Our target is prophage pi2 protein 38, from Eubacteriales: MTQIELCNQLKTIGYPVAYHHFTTSPDPPYIVYIRTTDDNISSDYKVHGKFKNYQVELYTVKKDLEAERKIEEILNTIDPEYKTFEEYIQSEQMYQVVYQIKVIERR

And our starting design is a minibinder of 70 residues: SRVREAGAEYRRLAAAGSRDGRPYMEILEVLIEIGDPEARATLREIARELLQMNFPQYVDRIYRLLQRAR

A model of the two together, with the target as the first chain:
């Protein structure tokens, strides 16, 4: 799965999606995804492919379990062992839910 | 002042090479709460440095604060 394919799957949810950040911030809900540094190259070779690490970030005004379910449904098809954490951003009065995934990149 | 104290705390953490992003973000939160021209200028300086420091979960949040600090 390429970075473009990941973006296209996230866009099916119907919220604004940006790589890295939005130049002009939309109202929540919105999604940001960003490639993170690979930290285990030998695991890549064990499965005869390369993994790329991404963070997928959901921003919402109120805790929004339906928005989370939509993202998680997609992520379960990509990396069912994704890790997650959540923070409330006081200055923006919104939640950030972060999903950490490993994506197999086709050669 | 509170702005100078926040700037000093940032420089202490950065000089120590701290890889914990939470204290850096708390400093930005203090500065945006103060909100005067000196605080906004200090926030912009710190935020631009933080974007160079590889804290991916904070990137969009930092850009939002930069927009507010204009």
């Amino acid at each position: 799965m390429t970075q473009i394919e990941l973006c296209n799957q996230l866009k099916t949810i119907g919220y604004p999606v940006a790589y890295h950040h939005f130049t002009t911030s939309p109202d929540p809900p919105y999604i940001v995804y960003i490639r993170t540094t690979d930290d285990n190259i030998s695991s890549d070779y064990k499965v005869h492919g390369k993994f790329k690490n991404y963070q997928v970030e959901l921003y919402t005004v109120k805790k929004d379990l339906e928005a989370e379910r939509k993202i998680e449904e997609i992520l379960n098809t990509i990396d069912p062992e994704y890790k997650t954490f959540e923070e409330y951003i006081q200055s923006e009065q919104m939640y950030q839910v972060v999903y950490q995934i490993k994506v197999i990149e086709r050669r | 002042s509170r702005v100078r104290e926040a700037g000093a705390e940032y420089r202490r953490l950065a000089a120590a090479g701290s890889r914990d992003g939470r204290p850096y973000m708390e400093i930005l939160e203090v500065l945006i709460e103060i909100g005067d021209p000196e605080a906004r200028a200090t926030l912009r300086e710190i935020a631009r440095e933080l974007l160079q420091m590889n804290f991916p979960q904070y990137v969009d949040r930092i850009y939002r604060l930069l927009q507010r600090a204009r």

The site lies across the target's strands, where Y30, V32, I34, Y59 and F85 offer aromatic and aliphatic surface. On one flank is a polar loop, H20 to P26. On another are the acidic E87 and a helical stretch holding S91 and E92. The binder meets this site mostly with its fourth helix, and every position we change is on that helix unless I say otherwise.

All the structures, and every gain, loss or lack of effect, are computational estimates rather than measurements. We compare each variant with the best so far, which I call the working design.

We begin with Y58T+V59K. The binder's Y58 only grazes the target's E87, while V59 rests against H20 in the target's loop. Our calculations indicate that the pair strongly disfavors complex formation, and no reliable bound structure emerges. A charged lysine may suit the spot beside H20 poorly, but we cannot separate its effect from the loss of the tyrosine.

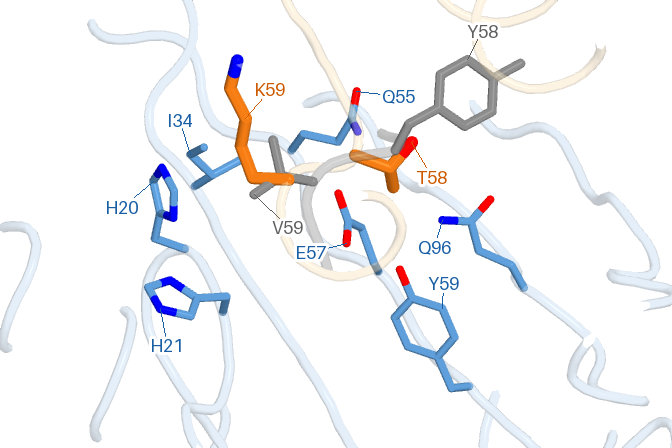
Y58T+V59K near the target's H20, H21 and I34, with old side chains gray, new ones orange and target residues blue. Each close-up shows one of several predicted models, with close polar atoms joined by dashes; the text counts only contacts that most of the models share.

Next is R64N. This arginine lies against the target's S25, E92 and M94, forming a salt bridge with E92. With R64N, the binder is predicted to grip the target far less well, and it cannot be placed with confidence. Asparagine is short and neutral, so it presumably can neither span that space nor answer the charge on E92.

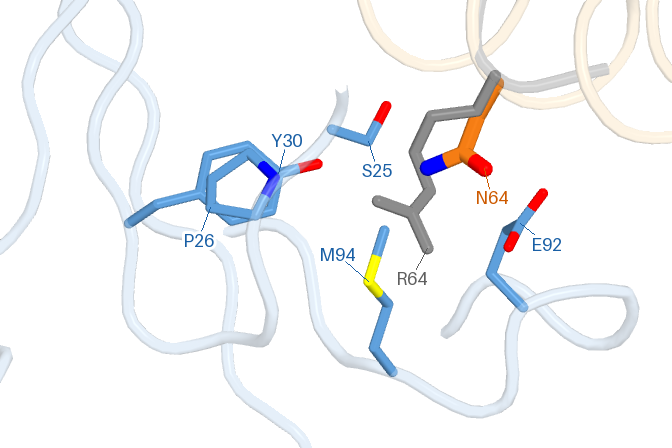
R64N, laid onto the earlier design's pose, beside the target's S25, E92 and M94.

Now take R61E+R68K. The binder's R61 pairs with the target's E87 and leans on I89; R68 pairs with the target's E92 and hydrogen-bonds to the backbone of S91. Versus the working design, this variant is predicted to be much the weaker binder, with no convincing complex. Glutamate facing E87 would plausibly be repelled, though the lysine may contribute too.

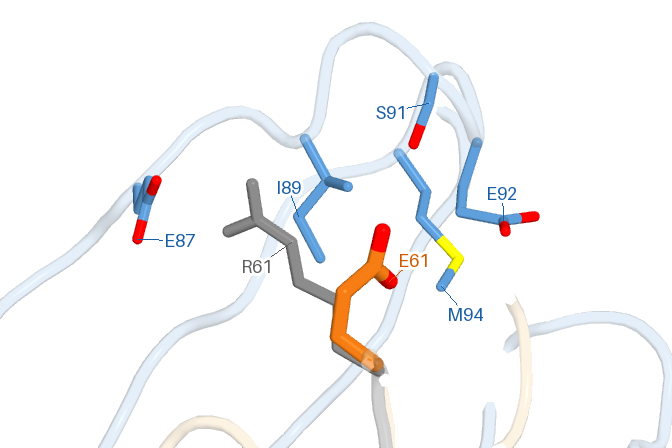
R61E, laid onto the earlier design's pose, near the target's E87 and I89.

Y63V changes a tyrosine that lies against the target's H21. Set against the working design, its computed binding is far inferior, and its position on the target is uncertain. A small, branched valine probably cannot replace the broad contact that a ring offers histidine.

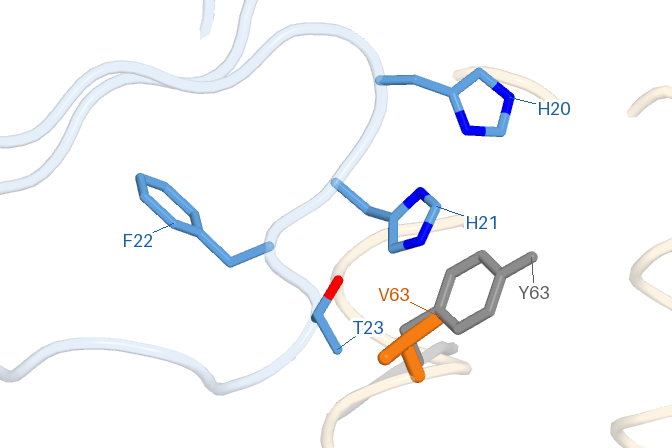
Y63V beside the target's loop, H20 to T23.

Then comes Q57L. The glutamine uses its backbone to hydrogen-bond to the target's Q96. Swap in leucine and we get a stronger predicted binder. The backbone bond stays, and the new side chain settles against the target's F85, which suggests that it exploits unused hydrophobic surface. Nearby contacts shift too: the binder's R64 gains a hydrogen bond to the target's Y30, while D60 leaves the target's H21 and F22 and meets Y59. We carry Q57L forward.

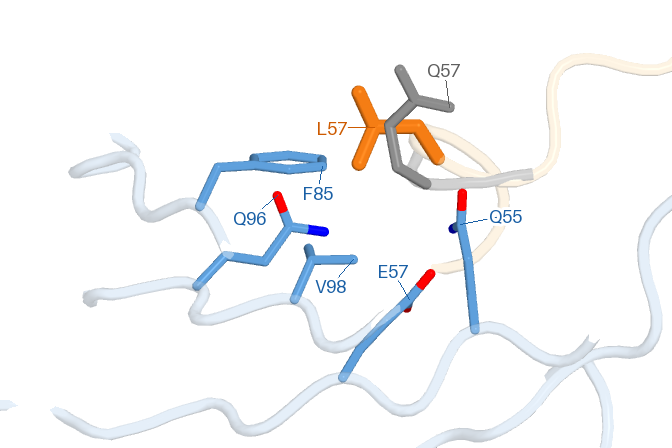
Q57L among the target's F85, Q96 and V98.

On that background we try Q67N. The glutamine touches the target's T24 and hydrogen-bonds to both backbone and side chain of S25. Our calculations indicate that this change heavily disfavors the complex. Asparagine bonds to the backbone of T23 instead, and the binder's D60 loses its packing against the target's Y30 and Y59. The amide is the same, just one carbon closer to the helix, so reach seems to matter.

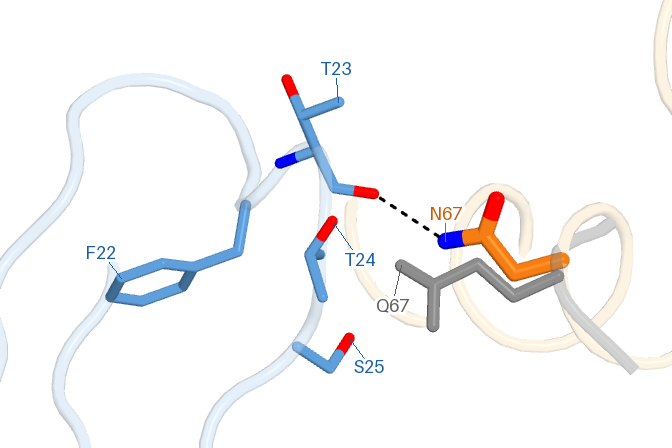
Q67N alongside the target's T23, T24 and S25.

What about D60E? The aspartate hydrogen-bonds to the target's Y30 and sits against Y30, V32 and Y59. With D60E, the binder is expected to grip better. Glutamate keeps those contacts and adds hydrogen bonds to the target's S25 and the backbone of F22, although some bonds elsewhere are lost. The extra carbon apparently lets one side chain engage strands and loop together. D60E joins the working design.

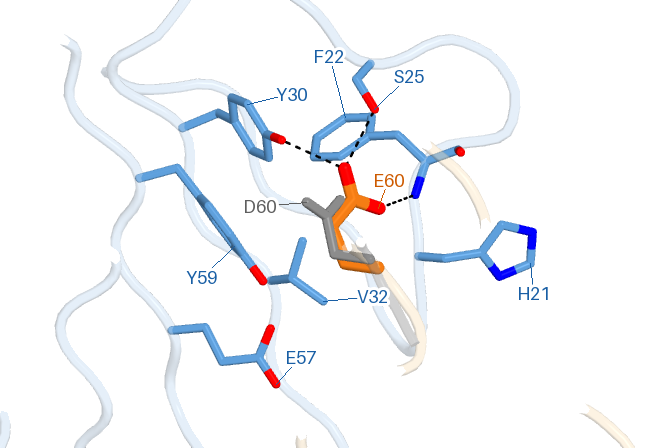
D60E with the target's F22, S25, Y30, V32 and Y59.

Y63D takes us back to the tyrosine resting on the target's H21. Versus the working design, this variant is modelled as a far weaker binder, with no dependable placement. Aspartate and valine differ greatly, yet fare alike here, so the missing ring is the likely common cause.

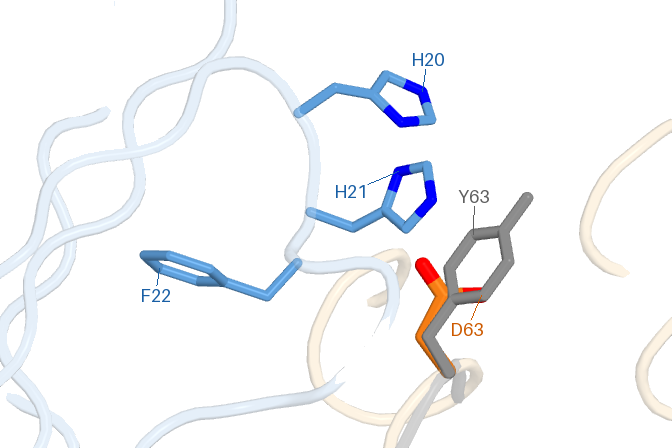
Y63D, laid onto the earlier design's pose, near the target's H20, H21 and F22.

Now consider L50V+P56T. L50, on the binder's third helix, has no lasting contact with the target; P56 lies against the target's I34 and T36. Set against the working design, the variant shows superior predicted binding. V50 still makes no steady contact. T56 keeps the packing and adds a backbone hydrogen bond to the target's Q55, perhaps because threonine has the backbone NH that proline lacks. Elsewhere, the binder's Q67 regains a bond to the target's S25, and its R22 loses a salt bridge to the target's E87. We cannot credit either change alone, and both go forward.

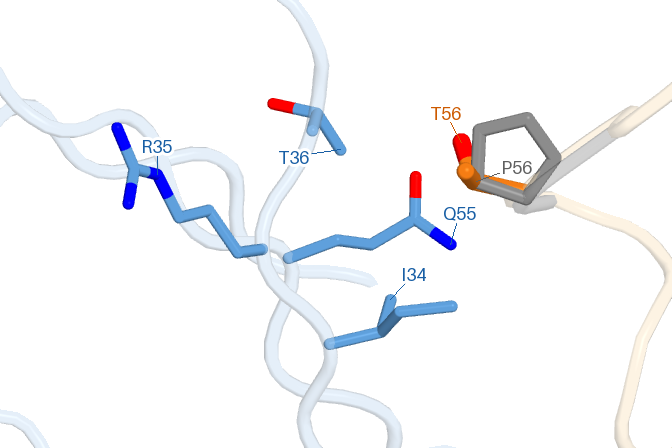
P56T next to the target's I34, T36 and Q55.

Our next pair is R64E+L65K. By now R64 bonds to the target's Y30 as well as contacting S25, E92 and M94, whereas L65 merely brushes the target's S91 and E92. Swap in both and the binder comes out far weaker in the prediction, without a credible complex. An acid facing E92 is a reasonable suspect, though the lysine could also be disruptive.

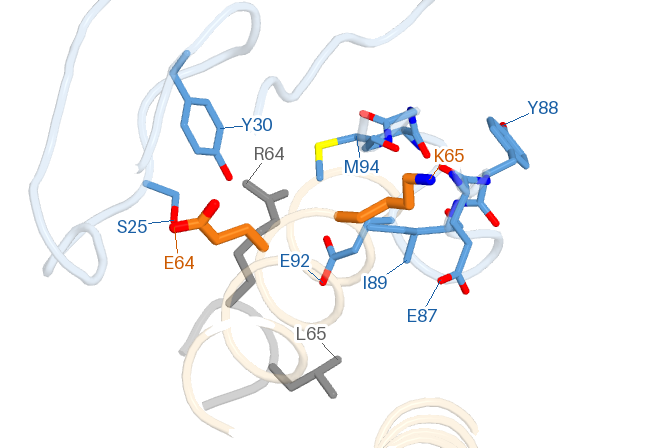
R64E+L65K, laid onto the earlier design's pose, near the target's Y30, I89, E92 and M94.

E60I changes the glutamate that links the target's F22 and S25 with Y30, V32 and Y59. Our calculations indicate that it strongly disfavors binding. Isoleucine touches the target's V32, I34 and E57, and the hydrogen bonds to the loop and Y30 disappear. The binder's T56 also loses contact with the target's I34, and V59 with H20. Hydrophobic contact seems a poor substitute for that polar network.

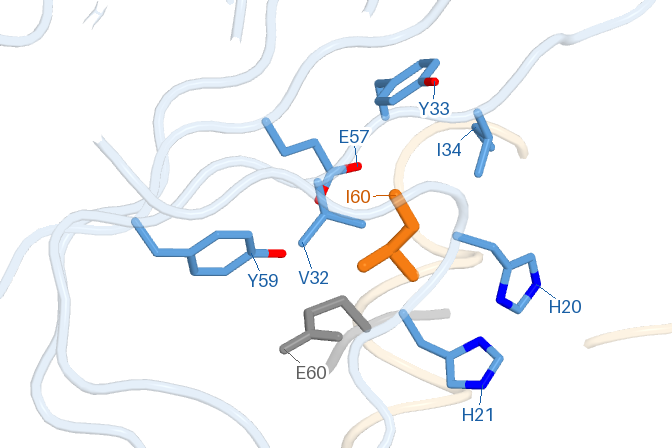
E60I near the target's V32, I34 and E57.

With R61Y we revisit the arginine that pairs with the target's E87 and touches I89. This binder is predicted to grip far worse, and no trustworthy arrangement appears. Tyrosine could in principle cover I89, but it has no positive charge for E87, which suggests that the salt bridge matters.

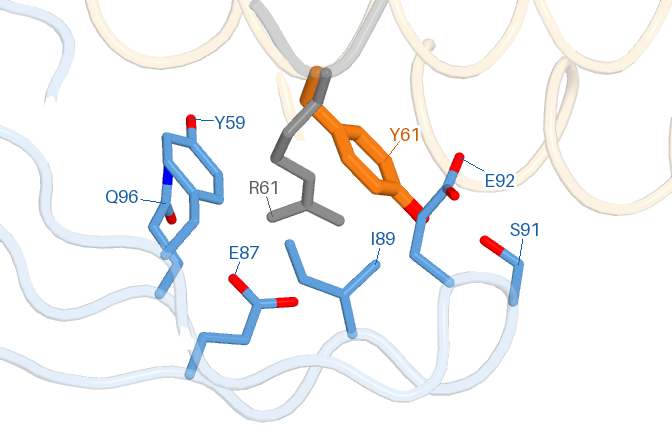
R61Y, laid onto the earlier design's pose, beside the target's E87, I89 and Q96.

Further along is R68N. The arginine bonds to the backbone of the target's S91 and forms a salt bridge with E92. Versus the working design, the variant is predicted to be the weaker binder. Asparagine still hydrogen-bonds to E92, but gives up the charge pairing and the bond to S91. That surviving contact may soften the loss.

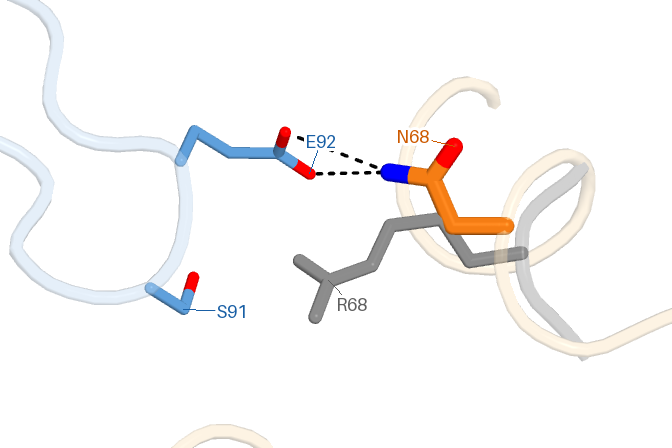
R68N with the target's S91 and E92.

Now R64E by itself, changing the arginine that sits among the target's S25, Y30, E92 and M94. Set against the working design, its modelled binding is far inferior, with no well-defined complex. So this change is damaging even without L65K, plausibly because it removes arginine's contacts and puts like charges face to face.

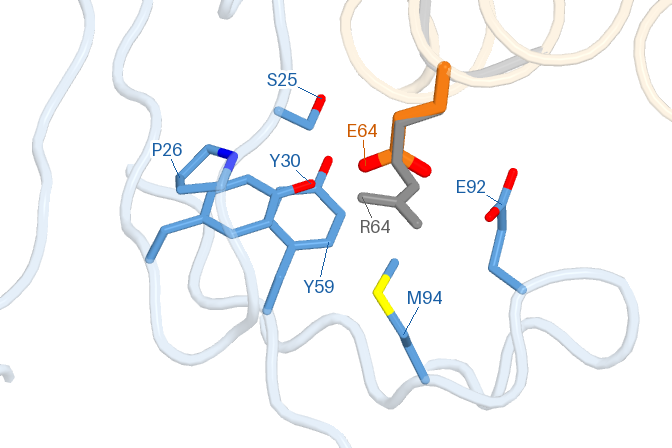
R64E, laid onto the earlier design's pose, among the target's S25, Y30, E92 and M94.

R64I starts from the same arginine and the same partners. Swap in isoleucine and the binder is expected to end up much weaker. The new side chain touches only the target's E92, and the binder's Q67 loses hydrogen bonds to the target's T23 and S25. Taken with asparagine and glutamate, this suggests that the position needs length and positive charge, and may help hold Q67 against the loop.

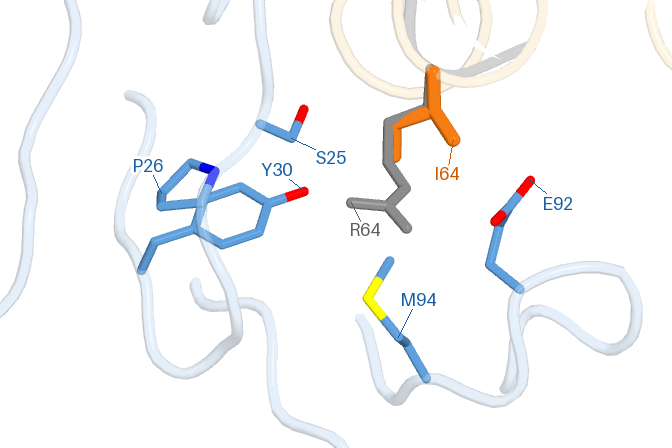
R64I near the target's S25, Y30, E92 and M94.

E60L returns to the glutamate bonded to the target's F22, S25 and Y30. Our calculations indicate that it disfavors complex formation. Leucine lies against the target's H20, I34 and E57, while the binder's Y63 comes away from the target's H21. As with isoleucine, the lost hydrogen bonds are the likely cost. The contacts do not explain why leucine's penalty is smaller.

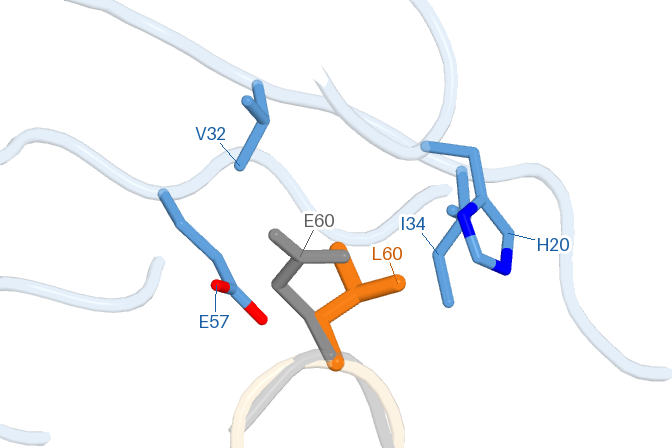
E60L, with the old binder laid onto the new pose, near the target's H20, I34 and E57.

E60Q+R68A changes that same glutamate along with the arginine that holds the target's S91 and E92. With both, the binder's predicted grip is worse. Glutamine reproduces the glutamate's contacts, alanine makes no lasting ones, and the binder's Q67 loses bonds to the target's T23 and S25. That points toward R68A, in keeping with R68N, but losing the charge at position 60 may also count.

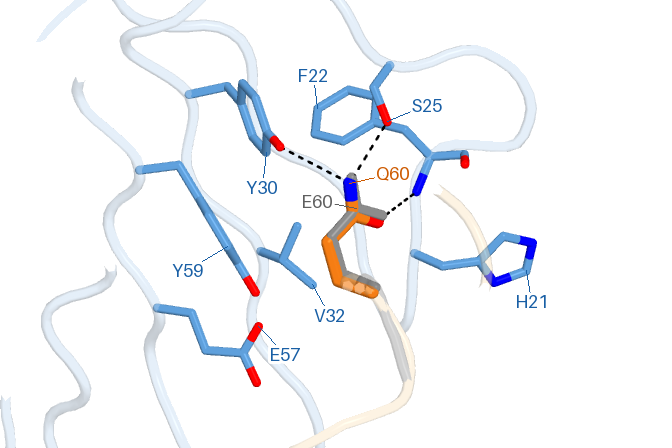
E60Q with the target's F22, S25, Y30 and Y59.

Then we have Q67A+R68E. The binder's Q67 runs along the target's loop from F22 to S25, and R68 again meets the target's S91 and E92. Versus the working design, this is computed to be a far weaker binder, and its placement is unresolved. Alanine's side chain cannot hydrogen-bond, and glutamate may repel E92; either or both could be responsible.

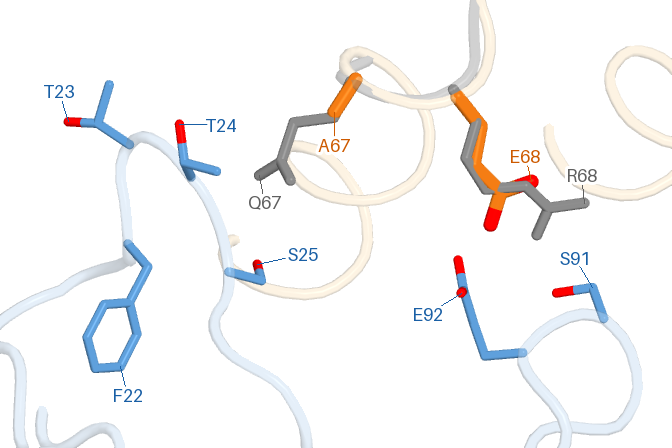
Q67A+R68E, laid onto the earlier design's pose, near the target's T23, S25, S91 and E92.

R64Y+Q67M changes the arginine bonded to the target's Y30 and E92, and the glutamine bonded to its loop. Set against the working design, predicted binding is far inferior, with no reliable complex to inspect. Both replacements are sizeable, so bulk probably cannot stand in for charge and hydrogen bonding, although we cannot apportion the loss.

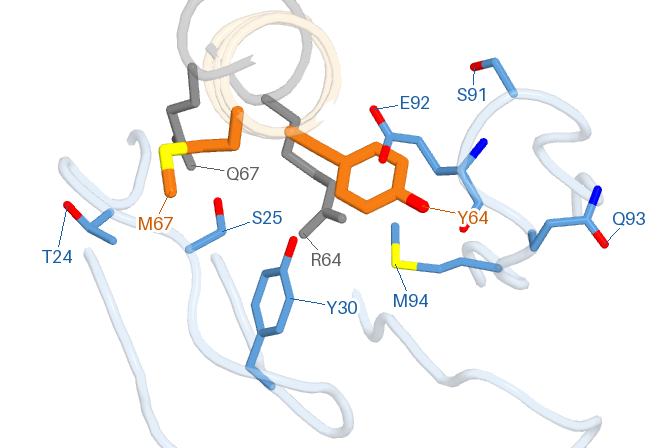
R64Y+Q67M, laid onto the earlier design's pose, near the target's T24, S25, Y30 and E92.

The best design overall therefore carries L50V+P56T+Q57L+D60E. It is predicted to bind far better than the start, and its interface is modelled with confidence. Here is its sequence: SRVREAGAEYRRLAAAGSRDGRPYMEILEVLIEIGDPEARATLREIAREVLQMNFTLYVERIYRLLQRAR

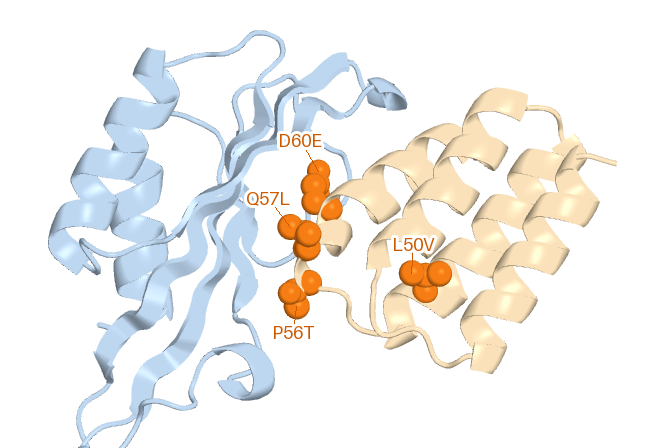
The whole final complex, target pale blue and binder pale orange, with the side chains of L50V+P56T+Q57L+D60E as orange spheres.

So what does this target want from a binder? The predictions favor a helix that begins with packing against the strands: leucine at binder position 57 on the target's F85 and V98, and threonine at 56, tested only together with V50, on the target's I34 and T36. Beside the target's histidines, they favor an aromatic ring at 63 for H21, with valine retained at 59 for H20.

Along the target's loop, they favor polar side chains with enough reach: glutamate at binder position 60, joining the target's F22 and S25 to Y30, and glutamine at 67, bonding to the loop's backbone. On the acidic flank, they favor arginines at 61, 64 and 68, facing the target's E87 and E92. What they tell us to avoid is shortening the side chains at 60 and 67, making 60 hydrophobic, removing the ring at 63, and neutralizing or reversing the charge on those arginines.